Substitutions in an antibody Fv against a DUF3343 domain-containing protein

The target is a DUF3343 domain-containing protein from Bacteroidota, possibly a single domain of it: MEERRVFLFRNIHNVIQGEKAILEKGYWYQIIPVPSNISSECGMCIHIKENDYKFVKHLLETKGIAHSIEII

The starting Fv, numbered sequentially along each chain: VH: QVQLQQSGAELVRPGASVTLSCKASGYDFATLQIHWVKQTPVHGLEWIGTIGMLFGLTAYNQKFKGKAILTAGKSSSTAYMELRSLTSEDSAVYYCTGIEYDIDYWGQGTLVTVSA VL: DVVMTQTPLSLPVSLGDQASISCRSSQSLLQSNGDNDVHWYLQKPGQSPNLLIYKGSIRLSGVPDRFSGSGSGTDFTLKISRVEAEDLGVYFCSQTYRLPLTFGGGTKLEIK

Co-folded model of the target and the binder:
């Protein structure tokens, strides 16, 4: 239950787009609930391994998928 | 606690297809992701692929693309794996595992025997 | 693909002995936050694998403290301080660093 790098999205559609892009590149990921201490319009986020998140950030930017990044 | 109940043993002919099921209970639906794993004496444990129960999105081990098809019945809380064009190399015990955060749970396994 | 190499393949012991099982990965499984993406399972005869240790060293709730995991990067060890009959079976390591998920070949813990 250590710190987790997560990607936050505006809505479920963007979560699905993000998940699909991440899967196509073969990154490990996990869909988890957004913690109550983080303000978000979407109740789900994507946990990414710490060594992968900068690559995933670039991937999502290239695909035009809006997101933000938190450590939870 | 997540519990996974798998369908019963299958005895099938080469060339046929079979669908295995994995019913989940006691899970947080938003976070449950089901993985399928093949176990044989020769190859040990091999990851087949994964399916997210909420959205049905899948990823496959390249070795099993075209062999395995993963689907999910959201209302029945059941994951399915279809194995196509069976050969003797597909004879194995097949597990479903549920990952919720860092903890996984395993079904009891389904023995598939492919015999002429 | 990350290759997980487990040794020994068979580990005969007497009850009460210490047992030590090694798992080596073909690349580092260490994340920059300090997590090691390696996990340990026991498969008892006739059963499915059950998680014992995750992230290299964290015992699952209900797992006896005679089980411990250690190591970092590419070299990982599972130790059992005093083997009991209920500990017999096949131990597997696995990695979740990268897809496809992969497993070690297994170590059979058995009575000599």
């Amino acid at each position: 239950m250590e710190e987790r790098r997560v990607f936050l999205f505006r809505n479920i559609h963007n979560v699905i787009q993000g998940e699909k892009a991440i899967l196509e590149k073969g990154y490990w990921y996990q869909i988890i609930p957004v913690p109550s201490n983080i303000s978000s319009e979407c109740g789900m986020c994507i946990h990414i391994k710490e060594n992968d998140y900068k690559f995933v950030k670039h991937l999502l930017e290239t695909k035009g998928i809006a997101h933000s990044i938190e450590i939870i | 606690q997540v519990q996974l109940q798998q369908s019963g043993a299958e005895l099938v002919r080469p060339g046929a297809s079979v669908t295995l099921s994995c019913k989940a209970s006691g899970y947080d639906f938003a976070t449950l992701q089901i993985h399928w794993v093949k176990q044989t004496p020769v190859h040990g444990l091999e990851w087949i692929g994964t399916i997210g129960m909420l959205f049905g999105l899948t990823a496959y081990n390249q070795k099993f693309k075209g062999k395995a098809i993963l689907t999910a019945g959201k209302s029945s809380s059941t994951a399915y794996m279809e194995l196509r064009s069976l050969t003797s190399e597909d004879s194995a015990v097949y597990y479903c595992t549920g990952i919720e955060y860092d903890i996984d749970y395993w079904g009891q396994g389904t023995l598939v025997t492919v015999s002429a | 693909d990350v290759v997980m190499t487990q040794t020994p393949l068979s580990l005969p012991v007497s009850l009460g002995d210490q047992a030590s099982i090694s798992c080596r990965s073909s690349q580092s499984l260490l994340q920059s936050n300090g997590d090691n993406d390696v996990h340990w399972y026991l498969q008892k005869p006739g059963q499915s694998p059950n998680l014992l240790i995750y992230k290299g060293s964290i015992r699952l709730s209900g797992v006896p403290d005679r089980f411990s995991g250690s190591g970092s990067g590419t070299d990982f060890t599972l130790k059992i301080s005093r083997v009991e009959a209920e500990d017999l079976g096949v131990y597997f390591c696995s990695q979740t660093y990268r897809l496809p998920l992969t497993f070690g070949g297994g170590t059979k813990l058995e009575i000599k």

All structures and effects on binding described here are computed predictions, not measurements.

The first variant is heavy Asp102Gly/light Gln31Ile. In the starting template, Asp102 in CDR-H3 forms a salt bridge with target Arg4, while Gln31 in CDR-L1 lies against target Lys49 and Asn51 and hydrogen-bonds to the Asn51 backbone. The pair is predicted to destabilize the complex greatly, and no reliable pose emerges. Neither new side chain can make the old polar interaction, so either loss could matter.

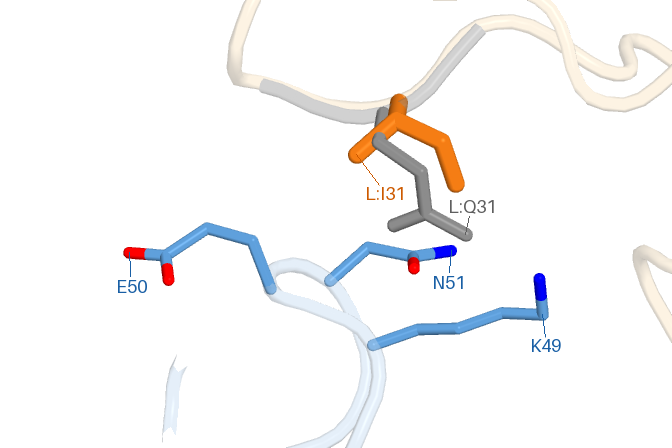
Light Gln31Ile near target Lys49, Glu50 and Asn51, with the old side chain gray, the new one orange and target residues blue. In every panel, a dashed line is a polar contact in that particular model; only those that persist from model to model count as bonds in the text.

Heavy Ala59Trp/light Gln31Leu changes the same glutamine along with a CDR-H2 alanine that rests on target Leu23. This is predicted to be very harmful, leaving the binding mode uncertain. Tryptophan may be too large for the space against the target helix, and leucine lacks the hydrogen-bonding amide of glutamine.

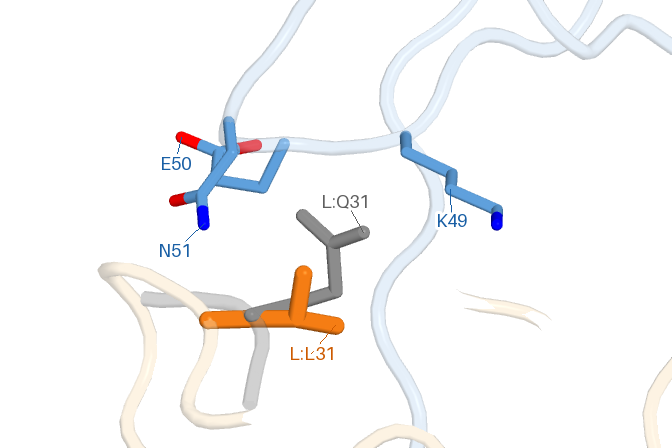
Light Gln31Leu beside target Lys49, Glu50 and Asn51.

In heavy Thr31Leu/light Thr96Asp, the CDR-H1 threonine starts out against target Ile32 and Pro33, and the CDR-L3 threonine hydrogen-bonds to target Lys49 through backbone and side chain. The variant is predicted to be harmless but no improvement, and is not kept. Leu31 retains only Pro33. Asp96 forms a salt bridge with Lys49 and adds a backbone hydrogen bond to target Trp28, but the CDR-H3 bonds to target Gln30 and Arg4 disappear, so gains and losses may cancel.

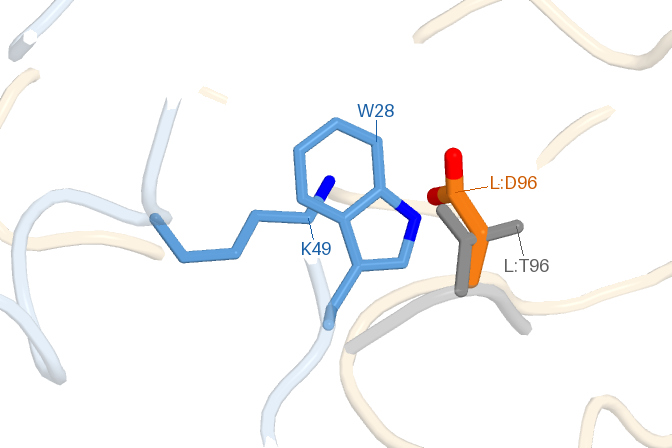
Light Thr96Asp with target Trp28 and Lys49.

Heavy Leu57Asp/heavy Asp102Asn replaces a CDR-H2 leucine lying against target Glu19 and neutralizes the partner of target Arg4. Strong destabilization is predicted, with no dependable pose. An aspartate beside Glu19 would bring like charges together, although that cannot be separated from the loss of charge at heavy 102.

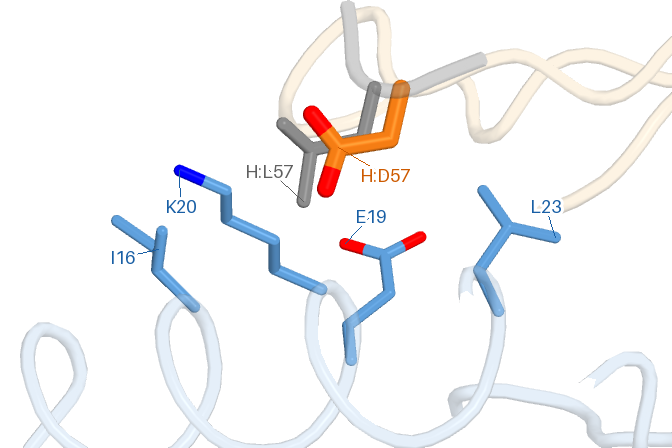
Heavy Leu57Asp among target Ile16, Glu19, Lys20 and Leu23.

Heavy Asp102Ser/light Tyr97Ile alters the same salt-bridging aspartate and a CDR-L3 tyrosine that hydrogen-bonds to target Asn51. It is predicted to be harmful, and the Fv cannot be placed with confidence. Giving up a polar interaction on each chain at once may be the cause.

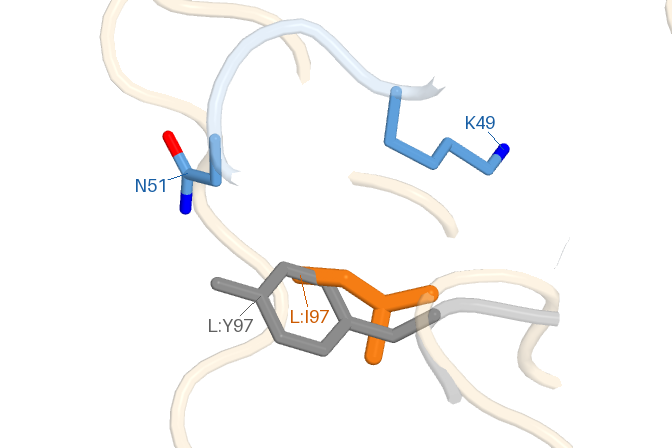
Light Tyr97Ile near target Lys49 and Asn51.

Heavy Leu57Ala/light Thr96Asn returns to the residues that contact target Glu19 and Lys49, respectively. The combination is predicted to stabilize the complex and becomes the template. Ala57 still touches Glu19, Asn96 keeps both hydrogen bonds to Lys49, and heavy Phe55 now also reaches target Ile31. A smaller residue at heavy 57 may let CDR-H2 settle more closely, but the asparagine could equally be responsible.

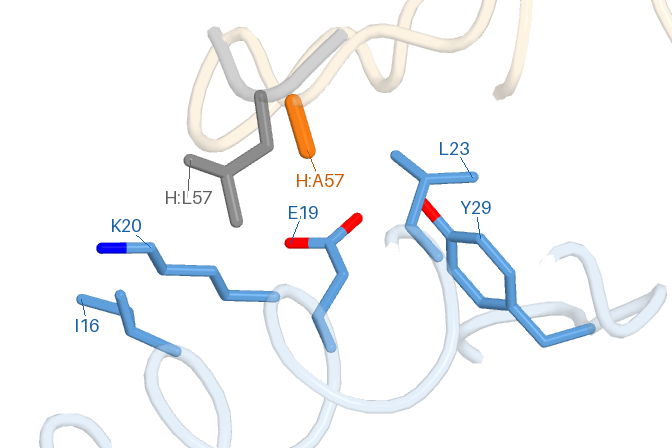
Heavy Leu57Ala with target Ile16, Glu19, Lys20, Leu23 and Tyr29.

Next comes heavy Tyr101Gly/light Asp35Glu. Tyr101 in CDR-H3 leans on target Arg4 and makes a backbone hydrogen bond to target Gln30, while Asp35 in CDR-L1 has no persistent contact. Predicted stability is essentially unchanged, and the template stays. Gly101 preserves the backbone bond, which needs no side chain. The longer Glu35 touches target Glu2 and forms a salt bridge with Arg4, perhaps making up for the missing ring.

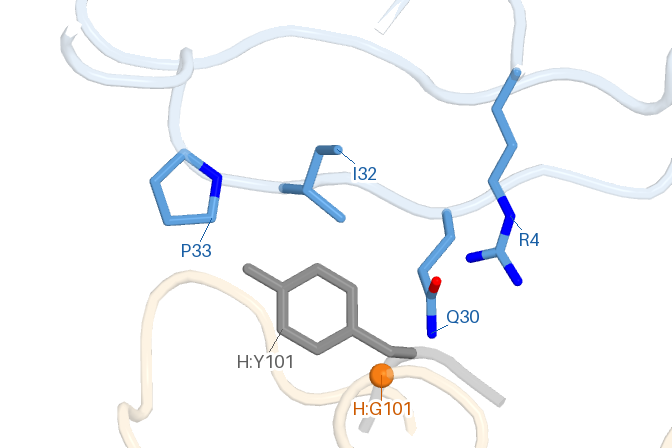
Heavy Tyr101Gly near target Arg4, Gln30, Ile32 and Pro33.

Heavy Ala57Leu/heavy Ile99Glu restores leucine beside target Glu19 and replaces a CDR-H3 isoleucine that grazes target Gln30. The change is predicted to be very harmful, and no trustworthy pose results. Because the starting design accommodates Leu57, suspicion falls more on Glu99, whose charge could be costly in a sheltered spot at the base of the loop.

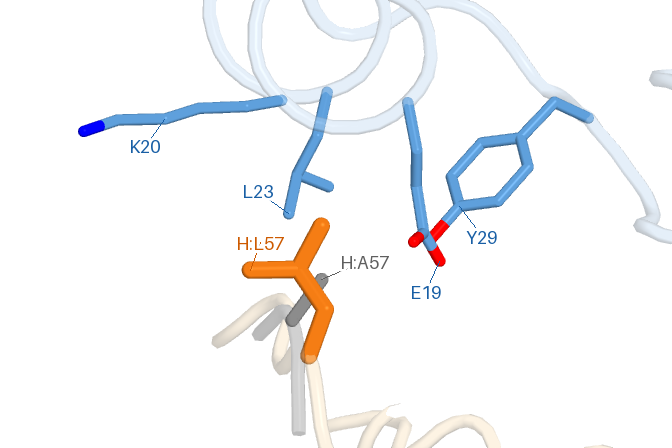
Heavy Ala57Leu with target Glu19, Lys20, Leu23 and Tyr29.

Light Ile58Lys/light Tyr97Arg changes a CDR-L2 isoleucine that brushes target Glu2 and the tyrosine bonded to target Asn51. This variant is predicted to stabilize the complex greatly and takes over as the template. Arg97 forms a salt bridge with target Asp52, while Lys58 makes no lasting contact. The neighboring light Arg98 gains hydrogen bonds to the backbone of target Lys25 and Gly26 and lies against target Tyr27. Heavy Asp102 loses its bridge to target Arg4, and light Asn33 leaves target Glu50. The benefit may come from a better-seated CDR-L3 and from added positive charge near acidic target residues.

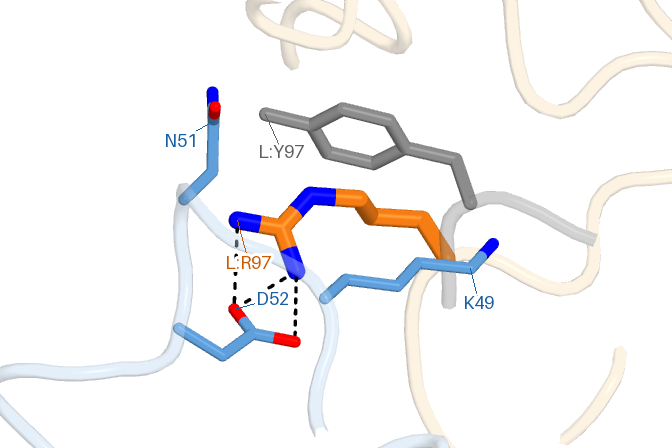
Light Tyr97Arg with target Lys49, Asn51 and Asp52.

In heavy Gln33Asn/heavy Ile99Ala, the original CDR-H1 glutamine rests on target Tyr29 and hydrogen-bonds to its backbone, while Ile99 by now has no regular contact. The pair is predicted to be helpful, and both substitutions are carried forward. Asn33 keeps the old interactions and adds another hydrogen bond to Tyr29, and Ala99 lightly touches target Gln30. The shorter amide may fit Tyr29 better, with the alanine possibly making room.

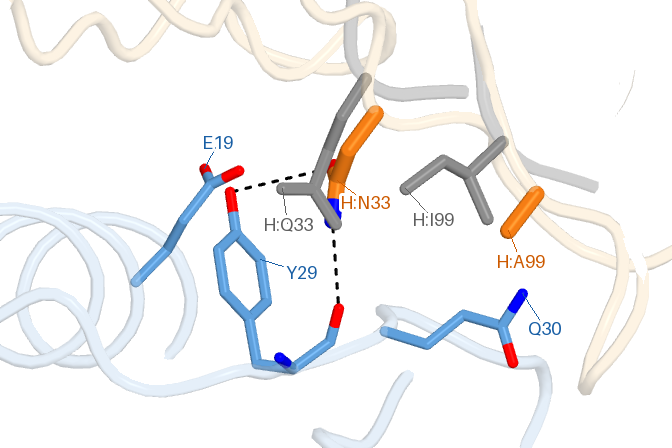
Heavy Gln33Asn and Ile99Ala near target Glu19, Tyr29 and Gln30.

Heavy Ala59Trp/light Ser32Lys changes the alanine against target Leu23 and a CDR-L1 serine whose backbone and side chain both hydrogen-bond to target Asn51. A large destabilization is predicted, and the pose is unresolved. Both variants containing Trp59 fare badly, consistent with crowding, but each also alters an Asn51 partner. Lysine is probably too long to reproduce the close bond of serine.

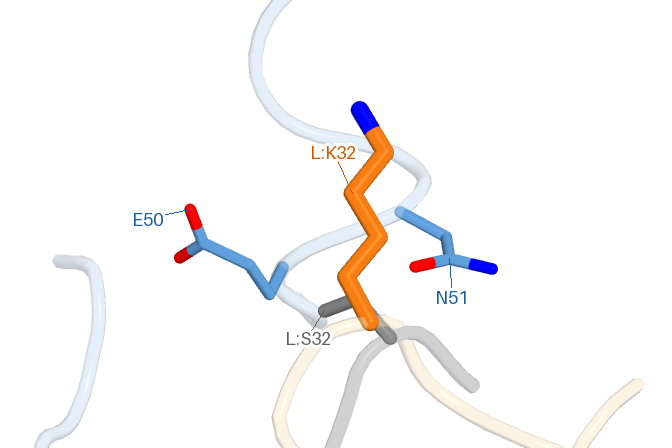
Light Ser32Lys beside target Glu50 and Asn51.

Heavy Thr31Phe/light Arg97Ala replaces the threonine now touching target Ile31 and the arginine paired with target Asp52. The result is predicted to be neutral, so neither is adopted. Phe31 spreads across target Ile31, Ile32 and Pro33, and heavy Leu54 and Phe55 pick up target Met44. Ala97 only skims target Trp28, Lys49 and Asp52. Either the added hydrophobic contact offsets the lost salt bridge, or that bridge contributes less than it appears to.

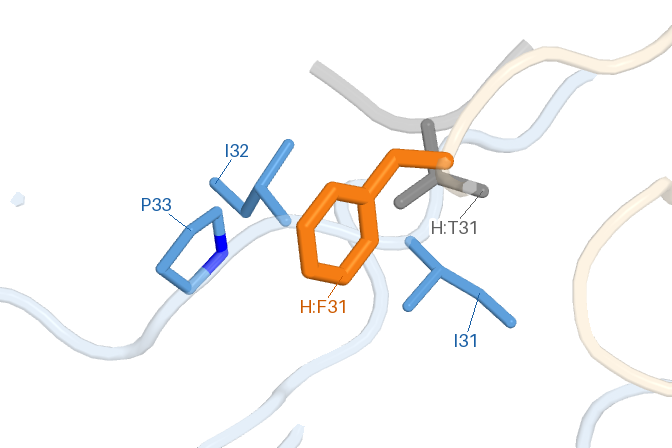
Heavy Thr31Phe with target Ile31, Ile32 and Pro33.

Heavy Gly52Trp/light Asn96Tyr puts aromatic rings in place of a CDR-H2 glycine just within reach of target Glu19 and Tyr29 and the asparagine bonded to target Lys49. This is predicted to be severely harmful, with no credible pose. Both sites may lack room for a ring, and the residues accommodated at light 96 (Thr, Asp and Asn) are all compact and polar.

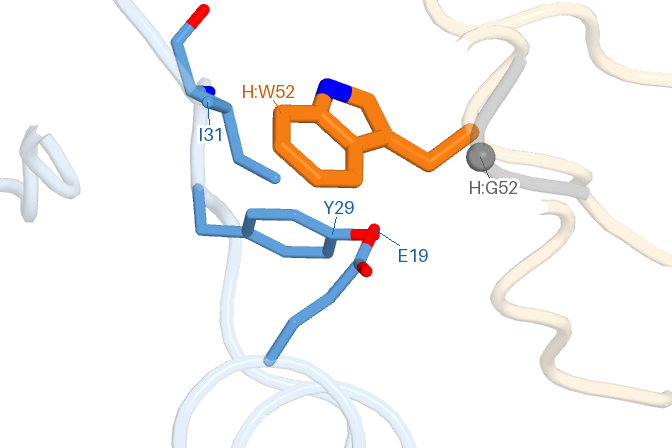
Heavy Gly52Trp near target Glu19, Tyr29 and Ile31, with the variant laid onto the earlier design's pose.

Heavy Asp28Asn/heavy Ala30Ser concerns CDR-H1, where Asp28 has no sustained contact and Ala30 just reaches target Ile31. The substitutions are predicted to be harmless, without a gain, and the template stands. Neither new residue holds a contact, suggesting that this stretch lies at the margin of the interface.

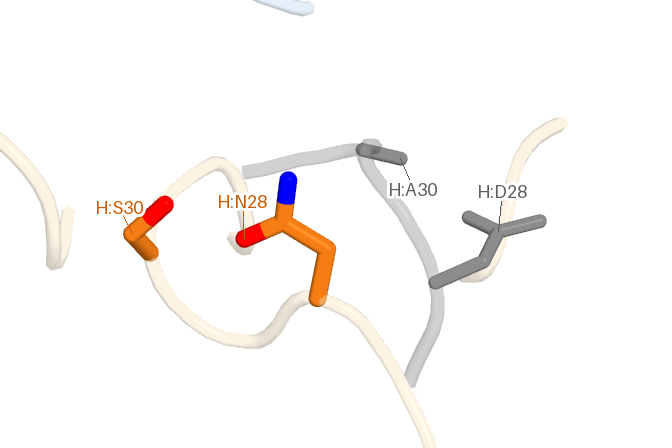
Heavy Ala30Ser and Asp28Asn, with the old binder laid onto the new pose and no target residue close enough to be drawn.

In heavy Asp102Glu/light Leu99Pro, the aspartate being replaced now sits near the like-charged target Glu2. The CDR-L3 leucine lies on target Gly26 and shares a backbone-to-backbone hydrogen bond with it. The complex is predicted to be greatly destabilized. The pose shifts, leaving Glu102 without a steady partner and Pro99 against target Lys25. The heavy chain gains contacts with target Lys20 and Trp28, but light Leu30 and Ser32 lose their backbone bonds to target Asn51, and light Asp37 loses its salt bridge with target Lys49. Proline has no backbone NH and restricts loop shape, which could explain why the light chain slips.

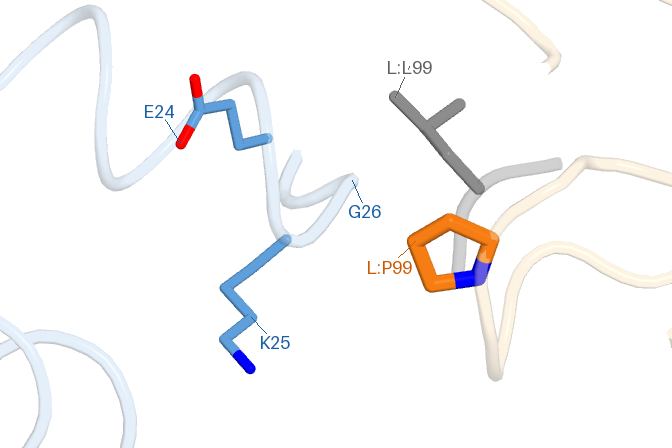
Light Leu99Pro near target Glu24, Lys25 and Gly26, with the old binder laid onto the new pose.

Heavy Thr31His/heavy Tyr101Arg changes the threonine on target Ile31 and a tyrosine now in only glancing contact with target Arg4, Trp28 and Gln30. No real change in stability is predicted, and the template is retained. His31 lies against target Ile32 and Pro33, while Arg101 comes close to the like-charged Arg4. Both positions appear permissive, perhaps because they are exposed enough for side chains to adjust.

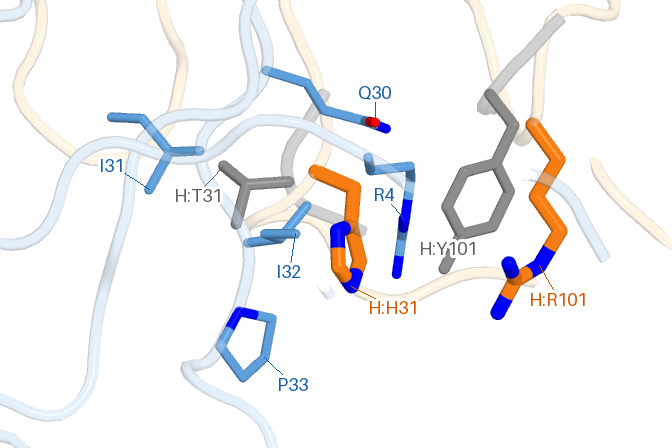
Heavy Thr31His and Tyr101Arg with target Arg4, Gln30, Ile31, Ile32 and Pro33.

Heavy Phe55Met/light Leu99Tyr replaces the CDR-H2 ring that covers target Ile12, Ile16 and Ile31 and the leucine bonded to target Gly26. It is predicted to be very harmful. Met55 keeps only Ile16, and Tyr99 touches target Leu23, Gly26 and Tyr27 but lacks the backbone bond. Heavy Thr50 loses Leu23, while heavy Leu54 gains Ile12 and heavy Tyr101 regains target Gln30 and Ile32. These additions apparently cannot replace the ring's fit, the Gly26 bond, or both.

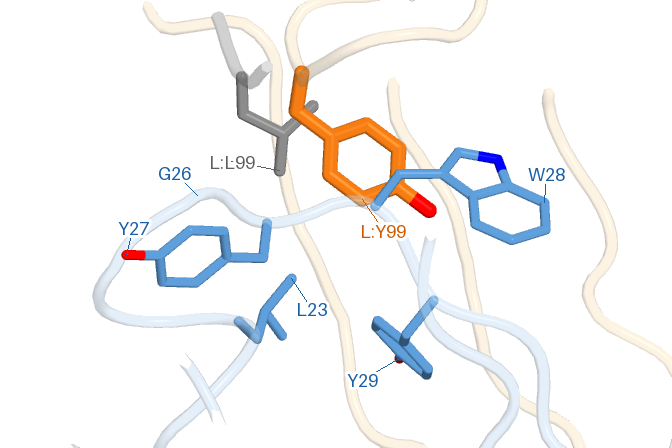
Light Leu99Tyr with target Leu23, Gly26, Tyr27, Trp28 and Tyr29.

The best design carries heavy Gln33Asn/Leu57Ala/Ile99Ala and light Ile58Lys/Thr96Asn/Tyr97Arg. It is predicted to form a much more stable complex than the starting Fv, with a confidently modelled interface: VH: QVQLQQSGAELVRPGASVTLSCKASGYDFATLNIHWVKQTPVHGLEWIGTIGMLFGATAYNQKFKGKAILTAGKSSSTAYMELRSLTSEDSAVYYCTGAEYDIDYWGQGTLVTVSA VL: DVVMTQTPLSLPVSLGDQASISCRSSQSLLQSNGDNDVHWYLQKPGQSPNLLIYKGSKRLSGVPDRFSGSGSGTDFTLKISRVEAEDLGVYFCSQNRRLPLTFGGGTKLEIK

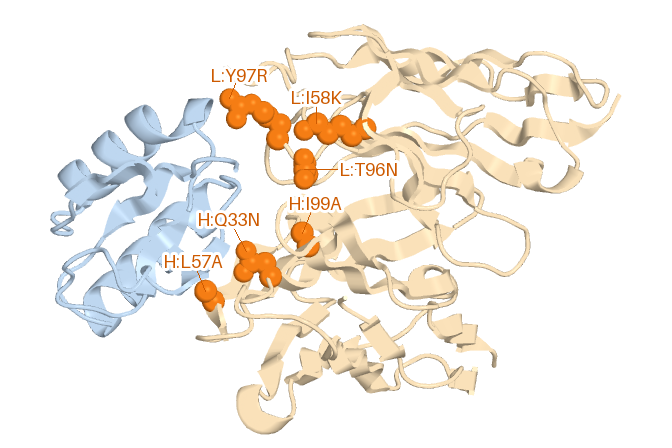
The final complex, with the target pale blue, the binder pale orange and side chains that differ from the start as orange spheres.

On the heavy chain, the predictions favor an aromatic residue at 55 over target Ile12, Ile16 and Ile31, asparagine at 33 to hydrogen-bond with target Tyr29, and small residues at 52, 57, 59 and 99 facing target Glu19, Leu23 and Gln30. Heavy 28, 30, 31 and 101 look open to variation.

On the light chain, they favor a polar network around target Lys49 and Asn51, built from Gln31, Ser32, Asp37, a compact hydrogen-bonding residue at 96 and the backbone of Leu30. Leu99 holds target Gly26 through its backbone, with Arg98 against target Tyr27. Positive charge suits the acidic residues nearby, as with Lys55 at target Glu2 and Arg97 at target Asp52, though Arg97 may be dispensable.

The predictions argue against bulky rings at heavy 52 and 59 or light 96, acids at heavy 57 and 99, aliphatic residues at light 31, lysine at light 32, and proline or tyrosine at light 99. Every variant that replaces heavy Asp102 is also predicted to be harmful, even after its salt bridge has gone, which the contacts do not explain. Since all substitutions were made in pairs, each of these preferences is an inference rather than an isolated effect.